The target was the ACT domain-containing protein ACR from commelinids, possibly a single domain of it.

Target sequence: MISLPNIVDVDIATHIEIHDDGPERSLLLVETADRPGLLIDLVKIISDNSVTVQSGEFDTEGLLAKAKFHVSYRGKPLIKSLKDVIVNSLRYYLRRPTTEDASF

Starting nanobody binder, numbered sequentially along the chain: QVQLVESGGGLVQAGGTLKLSCAASGSLSSFFLIAWYRQAPGKQRELVASIVNGVVKSYADSVKGRFTISKDNAENTLYLRMNSLKPEDTAVYYCKALEIRPDGDYDYWGQGTQVTVSS

Co-folded model of the target and the binder:
């Protein structure tokens, strides 16, 4: 097996799921390589799309970050198109390589 | 103008406990981020613990299981309970708040409180 560069390995390690969690919210799961400012940026992206973060957990295990967010739009689960926007926005942010200068 | 004032620092033996407070002049619920940072002599300032969007807590790996961040919105006070203190926790501890406004992001910092952990 040929080893991939670190930047490609970060992209491969990223996992994003979103599913409805009852009549009032959706559950968003993000696993990705940890980076400076990650939690702040994740919540900013979600909030910039007018999605409310009702609660959440953020943990790191070594170099991996795991985030769980309960999210809603106006007290309801996110509709499909908004789920896609959130996932695409998060995936775009997480695909960018982390540089020493870009995170300060 | 938001002001943040830390207190509760001091000298403590290794293994000891301290509770830091950060009193805010404005409403804590208006901040997108409120956090504790620390800076040891000759080192860069580092994030210790944070509350994002009022509901999501995060901790640096070096303090997980030992430190607890909490807030009291009625008292407009952020707390850091520090258990099992180690000499490497010696630093000036700063409170930080981030406010997102339509015209930009605004950072506010306290003046810091010294924590010294003797071996």
């Amino acid at each position: 097996m040929i080893s991939l560069p670190n930047i490609v390995d970060v992209d491969i390690a990223t996992h994003i799921e979103i599913h409805d969690d009852g009549p009032e919210r959706s559950l968003l799961l993000v696993e990705t390589a940890d980076r400076p400012g990650l939690l702040i940026d994740l919540v900013k992206i979600i909030s910039d799309n007018s999605v409310t973060v009702q609660s959440g957990e953020f943990d790191t295990e070594g170099l991996l970050a795991k985030a769980k967010f309960h999210v809603s739009y106006r007290g309801k689960p996110l509709i499909k198109s908004l789920k896609d926007v959130i996932v695409n926005s998060l995936r775009y942010y997480l695909r960018r390589p982390t540089t020493e200068d870009a995170s300060f | 103008q938001v002001q943040l004032v830390e207190s509760g620092g001091g000298l403590v033996q290794a293994g000891g406990t301290l509770k830091l407070s950060c009193a805010a002049s404005g409403s804590l619920s208006s901040f997108f981020l409120i956090a504790w940072y620390r800076q040891a002599p000759g080192k860069q300032r580092e994030l210790v613990a944070s509350i994002v969007n009022g509901v999501v807590k995060s901790y640096a790996d070096s303090v997980k299981g030992r430190f607890t961040i909490s807030k009291d919105n009625a008292e407009n006070t952020l707390y850091l309970r520090m258990n099992s203190l180690k000499p490497e926790d010696t630093a000036v501890y700063y409170c930080k708040a981030l406010e997102i406004r339509p015209d930009g992001d605004y950072d506010y910092w306290g003046q810091g409180t010294q924590v010294t952990v003797s071996s």

All structures and binding outcomes described here were predicted by computation, and none came from an experiment.

## Candidate 1: V56I and L98Q

The binder's V56, in CDR2, rested against target L39, G56 and F69, while L98 in CDR3 had no consistent partner. With both swaps, the candidate outperformed the starting design in silico and became the parent sequence, the basis for further swaps. I56 kept the same neighbours, Q98 hydrogen-bonded to target K44, and binder N53 gained a hydrogen bond to the backbone of target V53. Fuller hydrophobic packing and the added polar contacts may both have helped.

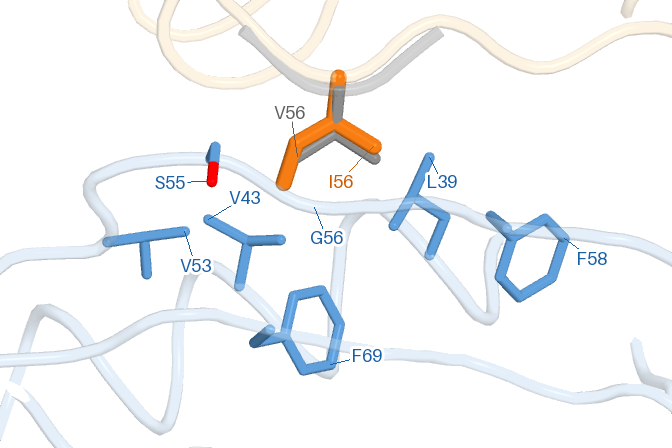
V56I near target L39, G56 and F69, with the old side chain gray, the new one orange and target residues blue. Dashes in these pictures mark polar contacts in a single prediction; the description keeps to bonds found in a majority of the models.

## Candidate 2: F32K and V55G

In CDR1, F32 lay against target V43 and K44; in CDR2, V55 only grazed target V53, Q54 and S55. Predicted affinity was far lower than for the parent sequence, and no reliable binding mode emerged. Lysine would put a positive charge beside target K44 and glycine could loosen CDR2, but their effects could not be separated.

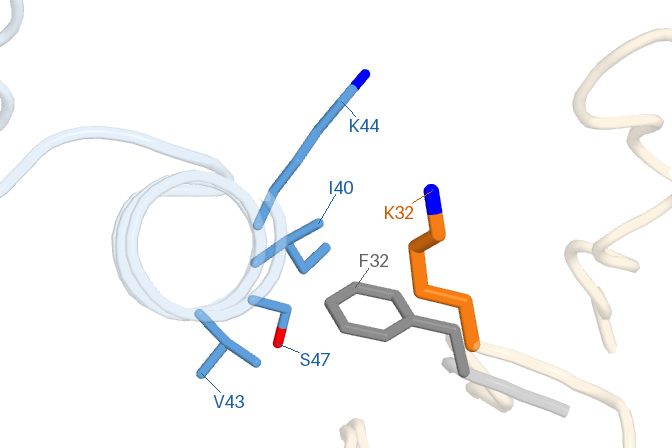
F32K with target I40, V43, K44 and S47.

## Candidate 3: I100F

The CDR3 residue I100 leaned on target K44. Its replacement by phenylalanine underperformed in silico. F100 merely brushed target D48, and hydrogen bonds were lost from binder Q98 to target K44 and from binder D61 and K64 to target T60. The rigid ring probably fitted this charged stretch of helix poorly and shifted the binder.

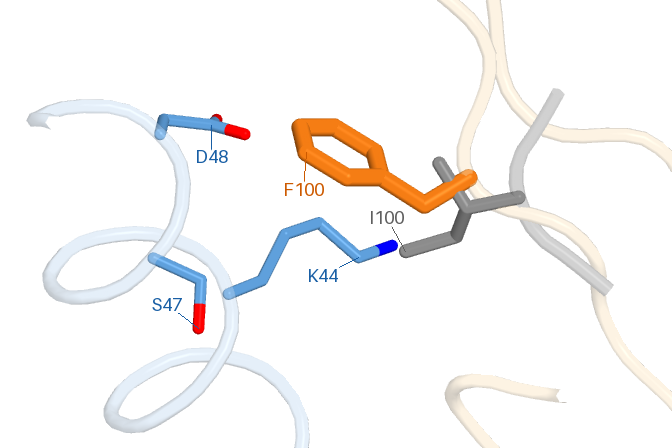
I100F with target K44, S47 and D48.

## Candidate 4: K57G and S58T

Both CDR2 residues faced target F58, with K57 touching it lightly and S58 packed against it. The candidate underperformed the parent sequence by a wide margin in silico and could not be placed with confidence. Glycine may have destabilized the binder's strand, or threonine's extra methyl may have crowded the target ring.

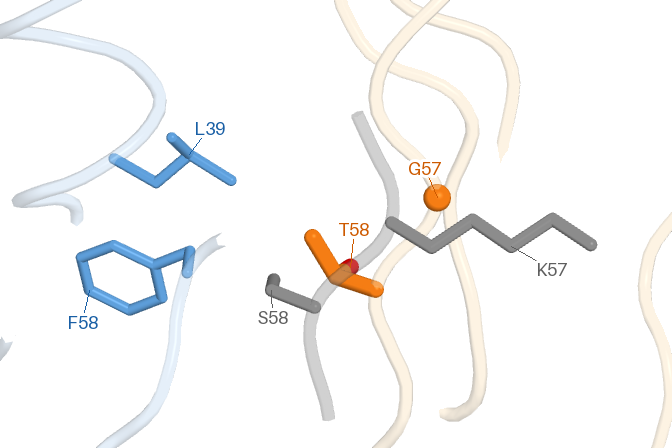
S58T and K57G with target L39 and F58.

## Candidate 5: D105N

D105, in CDR3, formed a salt bridge with target K44. Predicted affinity fell with asparagine in its place. N105 made only marginal contact with the lysine. Because the two side chains are similar in shape, the missing negative charge was the likely cause.

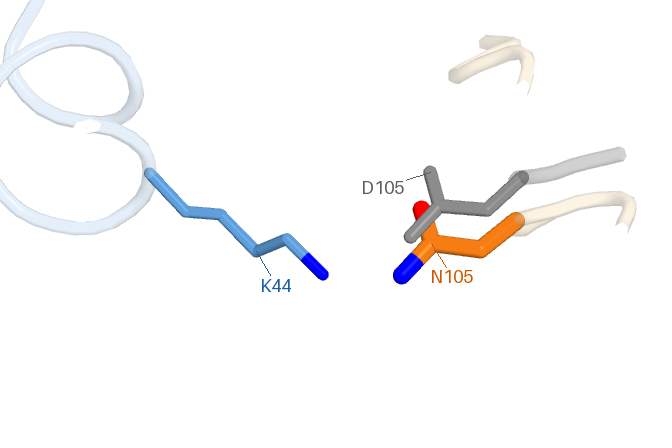
D105N with target K44.

## Candidate 6: N53W

The CDR2 residue N53 sat against target V43 and hydrogen-bonded to the backbone of target V53. With tryptophan, predicted affinity dropped sharply, and the model settled on no dependable complex. The indole was probably too large for this site and unable to reproduce the amide's hydrogen bond.

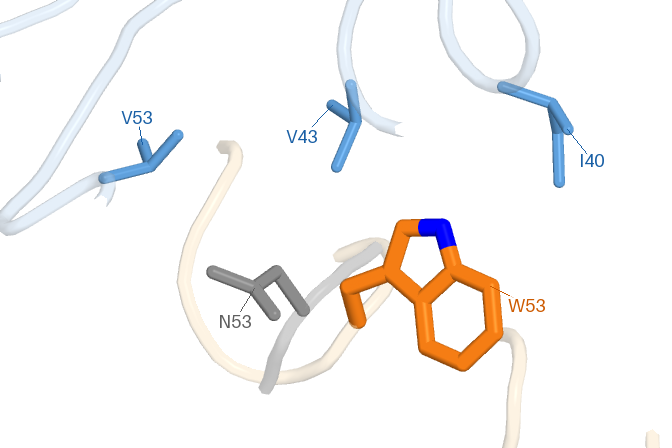
N53W with target I40, V43 and V53.

## Candidate 7: D105G

This swap removed the CDR3 side chain that paired with target K44. The candidate underperformed heavily in silico, leaving its position on the target uncertain. Glycine eliminated the charge and may also have made the loop more flexible, which could explain a larger penalty than with asparagine.

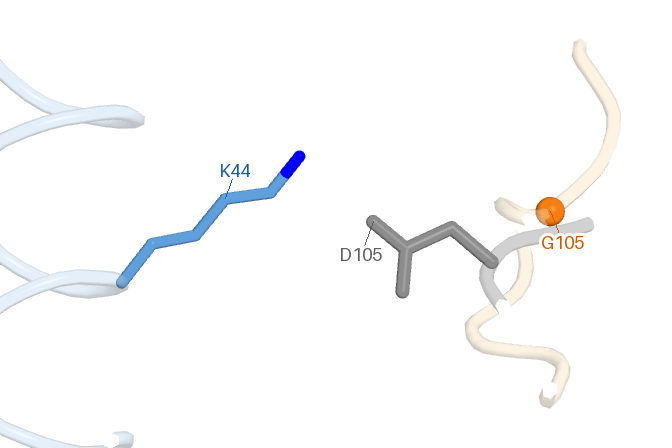
D105G with target K44.

## Candidate 8: I56H and K57I

In CDR2, I56 nestled against target L39, G56 and F69, and K57 skimmed target F58. Predicted affinity was much lower with the two swaps, and no credible arrangement was found. A polar imidazole plausibly suited the hydrophobic patch poorly, although K57I may have contributed.

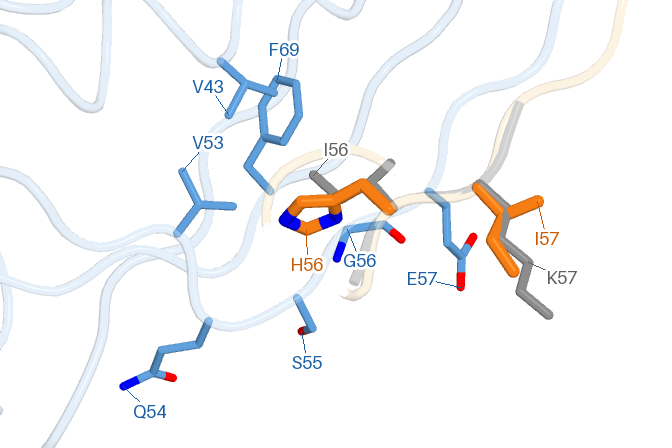
I56H and K57I, laid onto the parent sequence's pose, with target V43, G56, E57 and F69.

## Candidate 9: S50G and I56T

The binder's S50, in CDR2, had slight contact with target L39, while I56 packed on target L39, G56 and F69. In silico, the pair greatly underperformed the parent sequence and gave no trustworthy pose. Threonine keeps isoleucine's branching but is smaller and polar, so it may have covered the patch less well. The share due to S50G was unresolved.

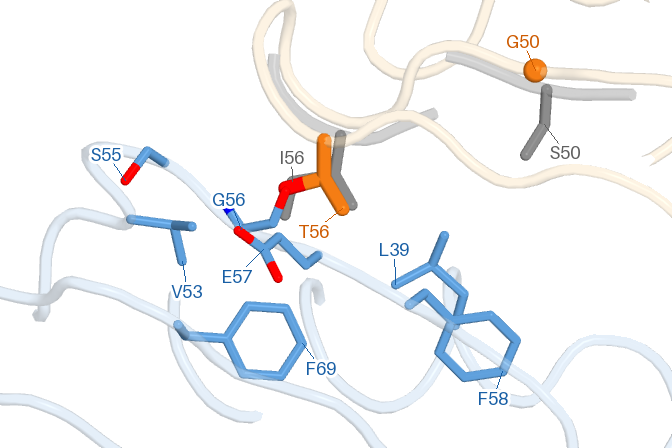
I56T and S50G with target L39, G56, F58 and F69.

## Candidate 10: V55N

V55 of CDR2 lay loosely along the target strand at V53, Q54 and S55. The asparagine variant outperformed the parent sequence in silico and replaced it. N55 hydrogen-bonded to the backbone of target Q54, suggesting that an amide suited this exposed strand better than a nonpolar group. Elsewhere, binder K96 gained a hydrogen bond to the backbone of target F104, and framework W109 packed against that residue.

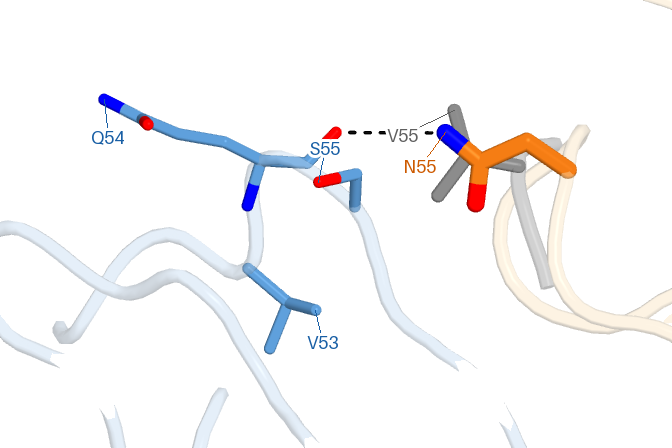
V55N with target V53, Q54 and S55.

## Candidate 11: I56V

In the new parent sequence, binder I56 contacted target L39, S55, G56, E57 and F69. Restoring the original valine lowered predicted affinity substantially. V56 retained L39, G56 and F69 but not S55 or E57, and binder Y37, R45 and K96 lost their contacts with target F104. This single swap suggested that isoleucine's extra carbon helped seat CDR2 against the target strand.

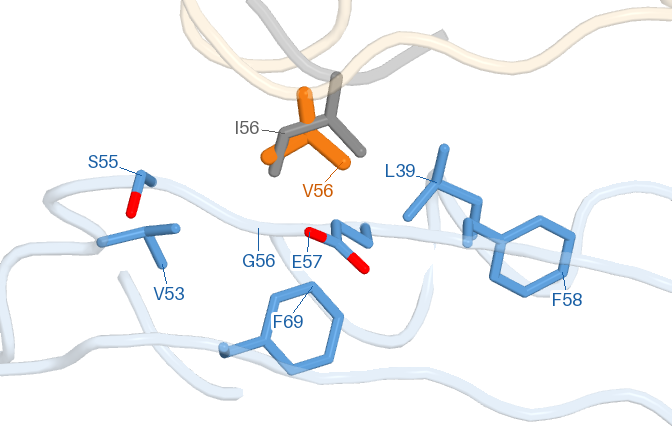
I56V with target L39, S55, G56, E57 and F69.

## Candidate 12: I56V and Q98D

Here the shortening of binder I56, which packed between target L39, F69 and the S55–E57 strand, was combined with replacement of Q98, a hydrogen-bond partner of target K44. The candidate underperformed severely in silico, and its binding mode was undetermined. Aspartate might have been too short to reach K44 despite its complementary charge. However, I56V alone had already carried a large penalty, so the effect of Q98D was unclear.

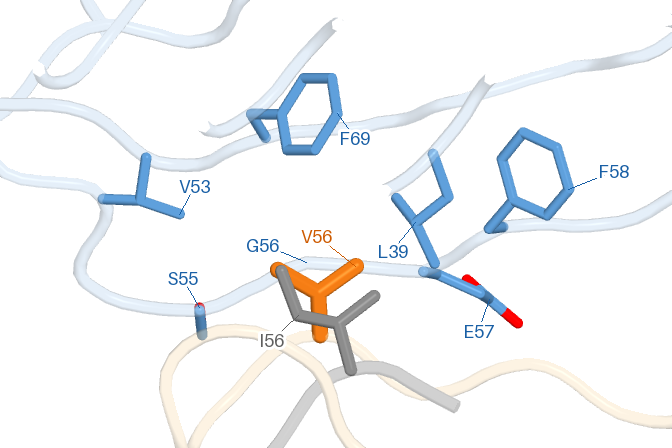
I56V with target L39, G56, F58 and F69.

## Candidate 13: N53F

Phenylalanine replaced the CDR2 asparagine that touched target V43 and bonded to the backbone of target V53. Predicted affinity was far below that of the parent sequence, with no convincing complex. As with tryptophan, a bulky ring probably crowded a site suited to a compact hydrogen-bonding group.

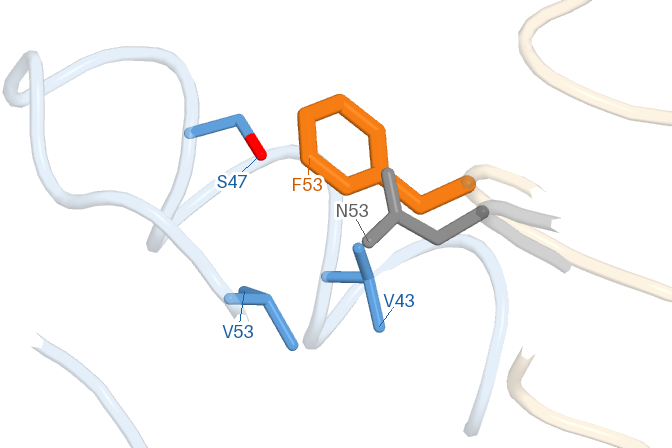
N53F with target V43, S47 and V53.

## Candidate 14: F32W

The CDR1 ring of F32 rested on target V43 and K44. Enlarging it produced a steep fall in predicted affinity. W32 kept both contacts and, along with binder L47, reached target I40. However, binder Q98 lost its bond to target K44, and binder R45 and W109 came away from target F104. The larger ring may have won local packing by displacing the rest of the interface.

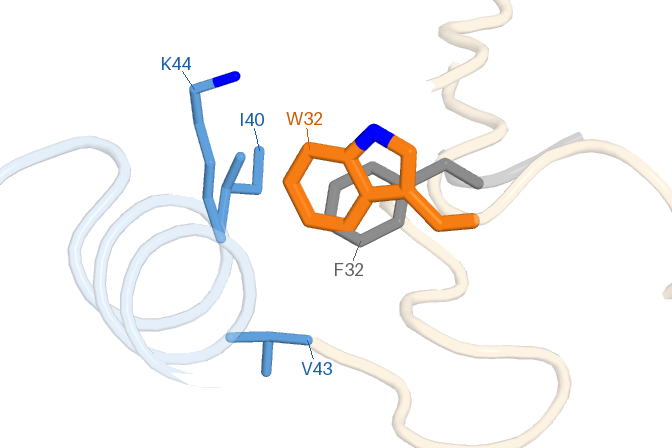
F32W with target I40, V43 and K44.

## Candidate 15: D105F

An aromatic ring took the place of the CDR3 carboxylate that bridged to target K44. This variant markedly underperformed in silico and yielded no reliable pose. Like asparagine and glycine, phenylalanine could not form the salt bridge, and its bulk may have added to the cost.

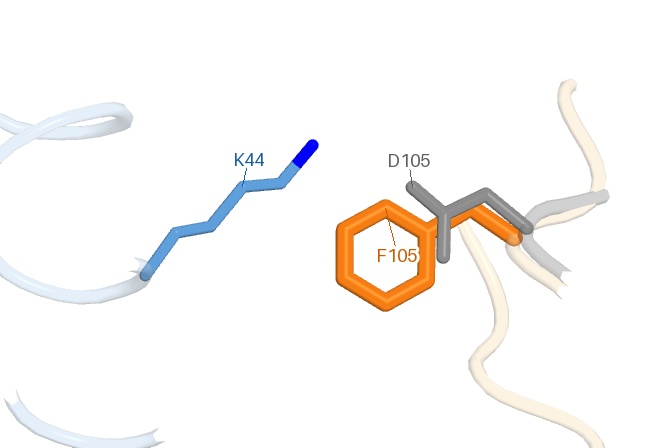
D105F, laid onto the parent sequence's pose, with target K44.

## Candidate 16: F32L

Leucine was substituted for the CDR1 phenylalanine lying on target V43 and K44. Predicted affinity was essentially unchanged, and the parent sequence was retained. L32 packed against target I40 and K44, so a medium-sized hydrophobic side chain appeared sufficient. Binder R45 and W109 again lost contact with target F104, suggesting that those losses alone did not explain the tryptophan result.

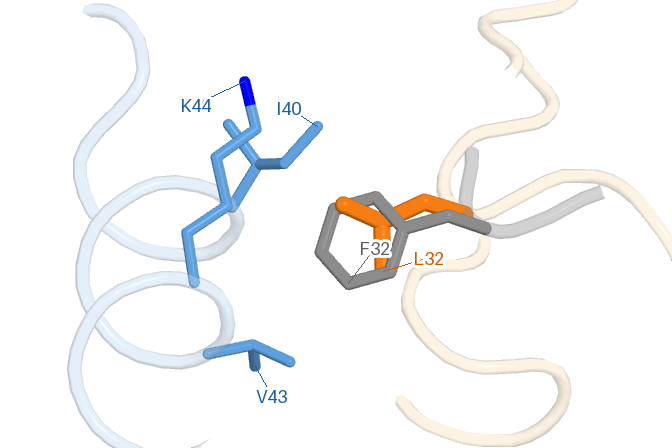
F32L with target I40, V43 and K44.

## Candidate 17: D107N

D107, in CDR3, had no persistent contact with the target. The candidate performed on a par with the parent sequence in silico, and the swap was not kept. N107 likewise found no partner. In contrast to D105, this aspartate's charge seemed dispensable, presumably because it paired with nothing on the target.

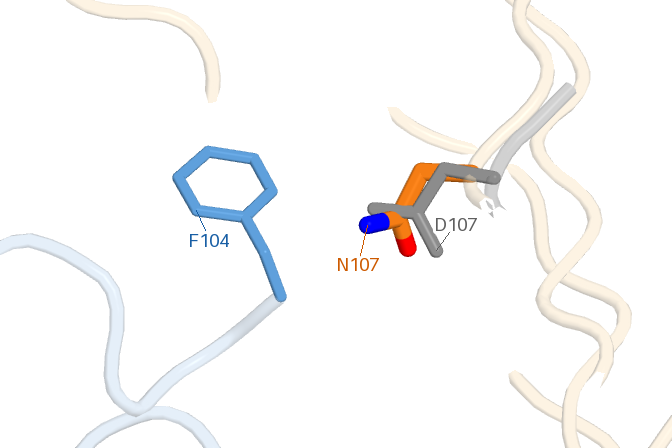
D107N with target F104.

## Candidate 18: I100R

The binder's I100 offered only nonpolar contact to target K44. With arginine, predicted affinity was higher, and the swap was kept. R100 still packed against K44 and added a salt bridge to target D48, one helical turn away. Its long, flexible chain probably preserved the packing while delivering a complementary charge, which phenylalanine could not do.

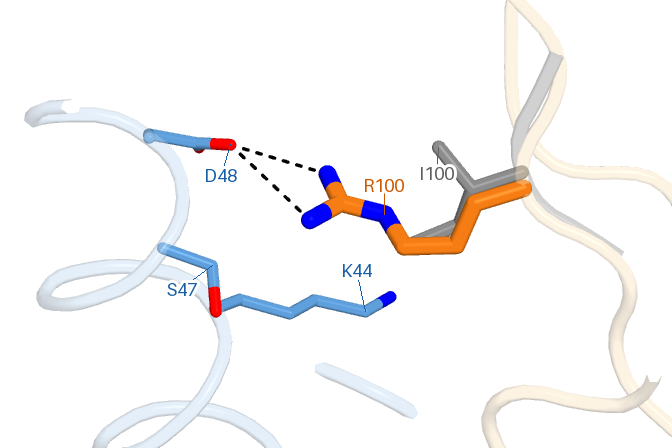
I100R with target K44, S47 and D48.

## Final design and target preferences

Candidate 18 was the best overall, carrying V55N, V56I, L98Q and I100R. It far outperformed the starting design in silico, and its interface was predicted with confidence.

Final sequence: QVQLVESGGGLVQAGGTLKLSCAASGSLSSFFLIAWYRQAPGKQRELVASIVNGNIKSYADSVKGRFTISKDNAENTLYLRMNSLKPEDTAVYYCKAQERRPDGDYDYWGQGTQVTVSS

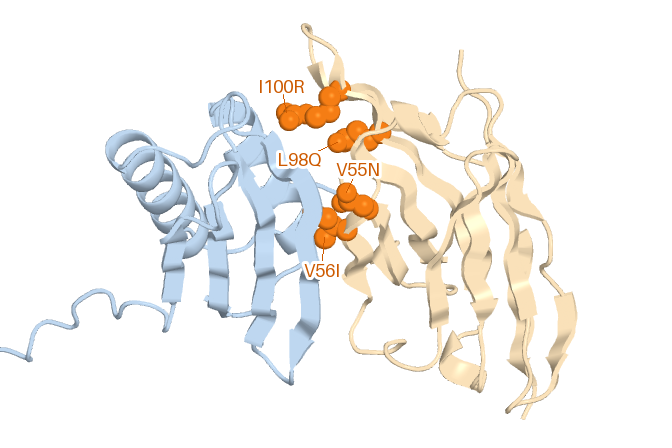
The whole final complex, with the target pale blue, the binder pale orange and side chains differing from the start as orange spheres.

Along the target's I40–D48 helical face, the predictions favored hydrophobic packing combined with matched charges. Binder position 32 accepted phenylalanine or leucine, D105 and Q98 engaged target K44, and R100 paired with target D48. At the neighbouring strand, they favored isoleucine at binder position 56, against target L39 and F69, and asparagines at 53 and 55 to bond with the target backbone.

Further contacts came from binder L33 and V52 on the target helix, S58 on target F58, D61 and K64 on target T60, and Y37, R45, K96 and W109 on target F104. None was tested in isolation, and D61 remained close to the like-charged target D34.

The predictions argued against aromatic rings at binder positions 53, 100 and 105, tryptophan at 32, valine at 56 and any loss of charge at 105. Polar residues at 56, lysine at 32 and glycines in CDR2 also fared poorly, though only in paired swaps.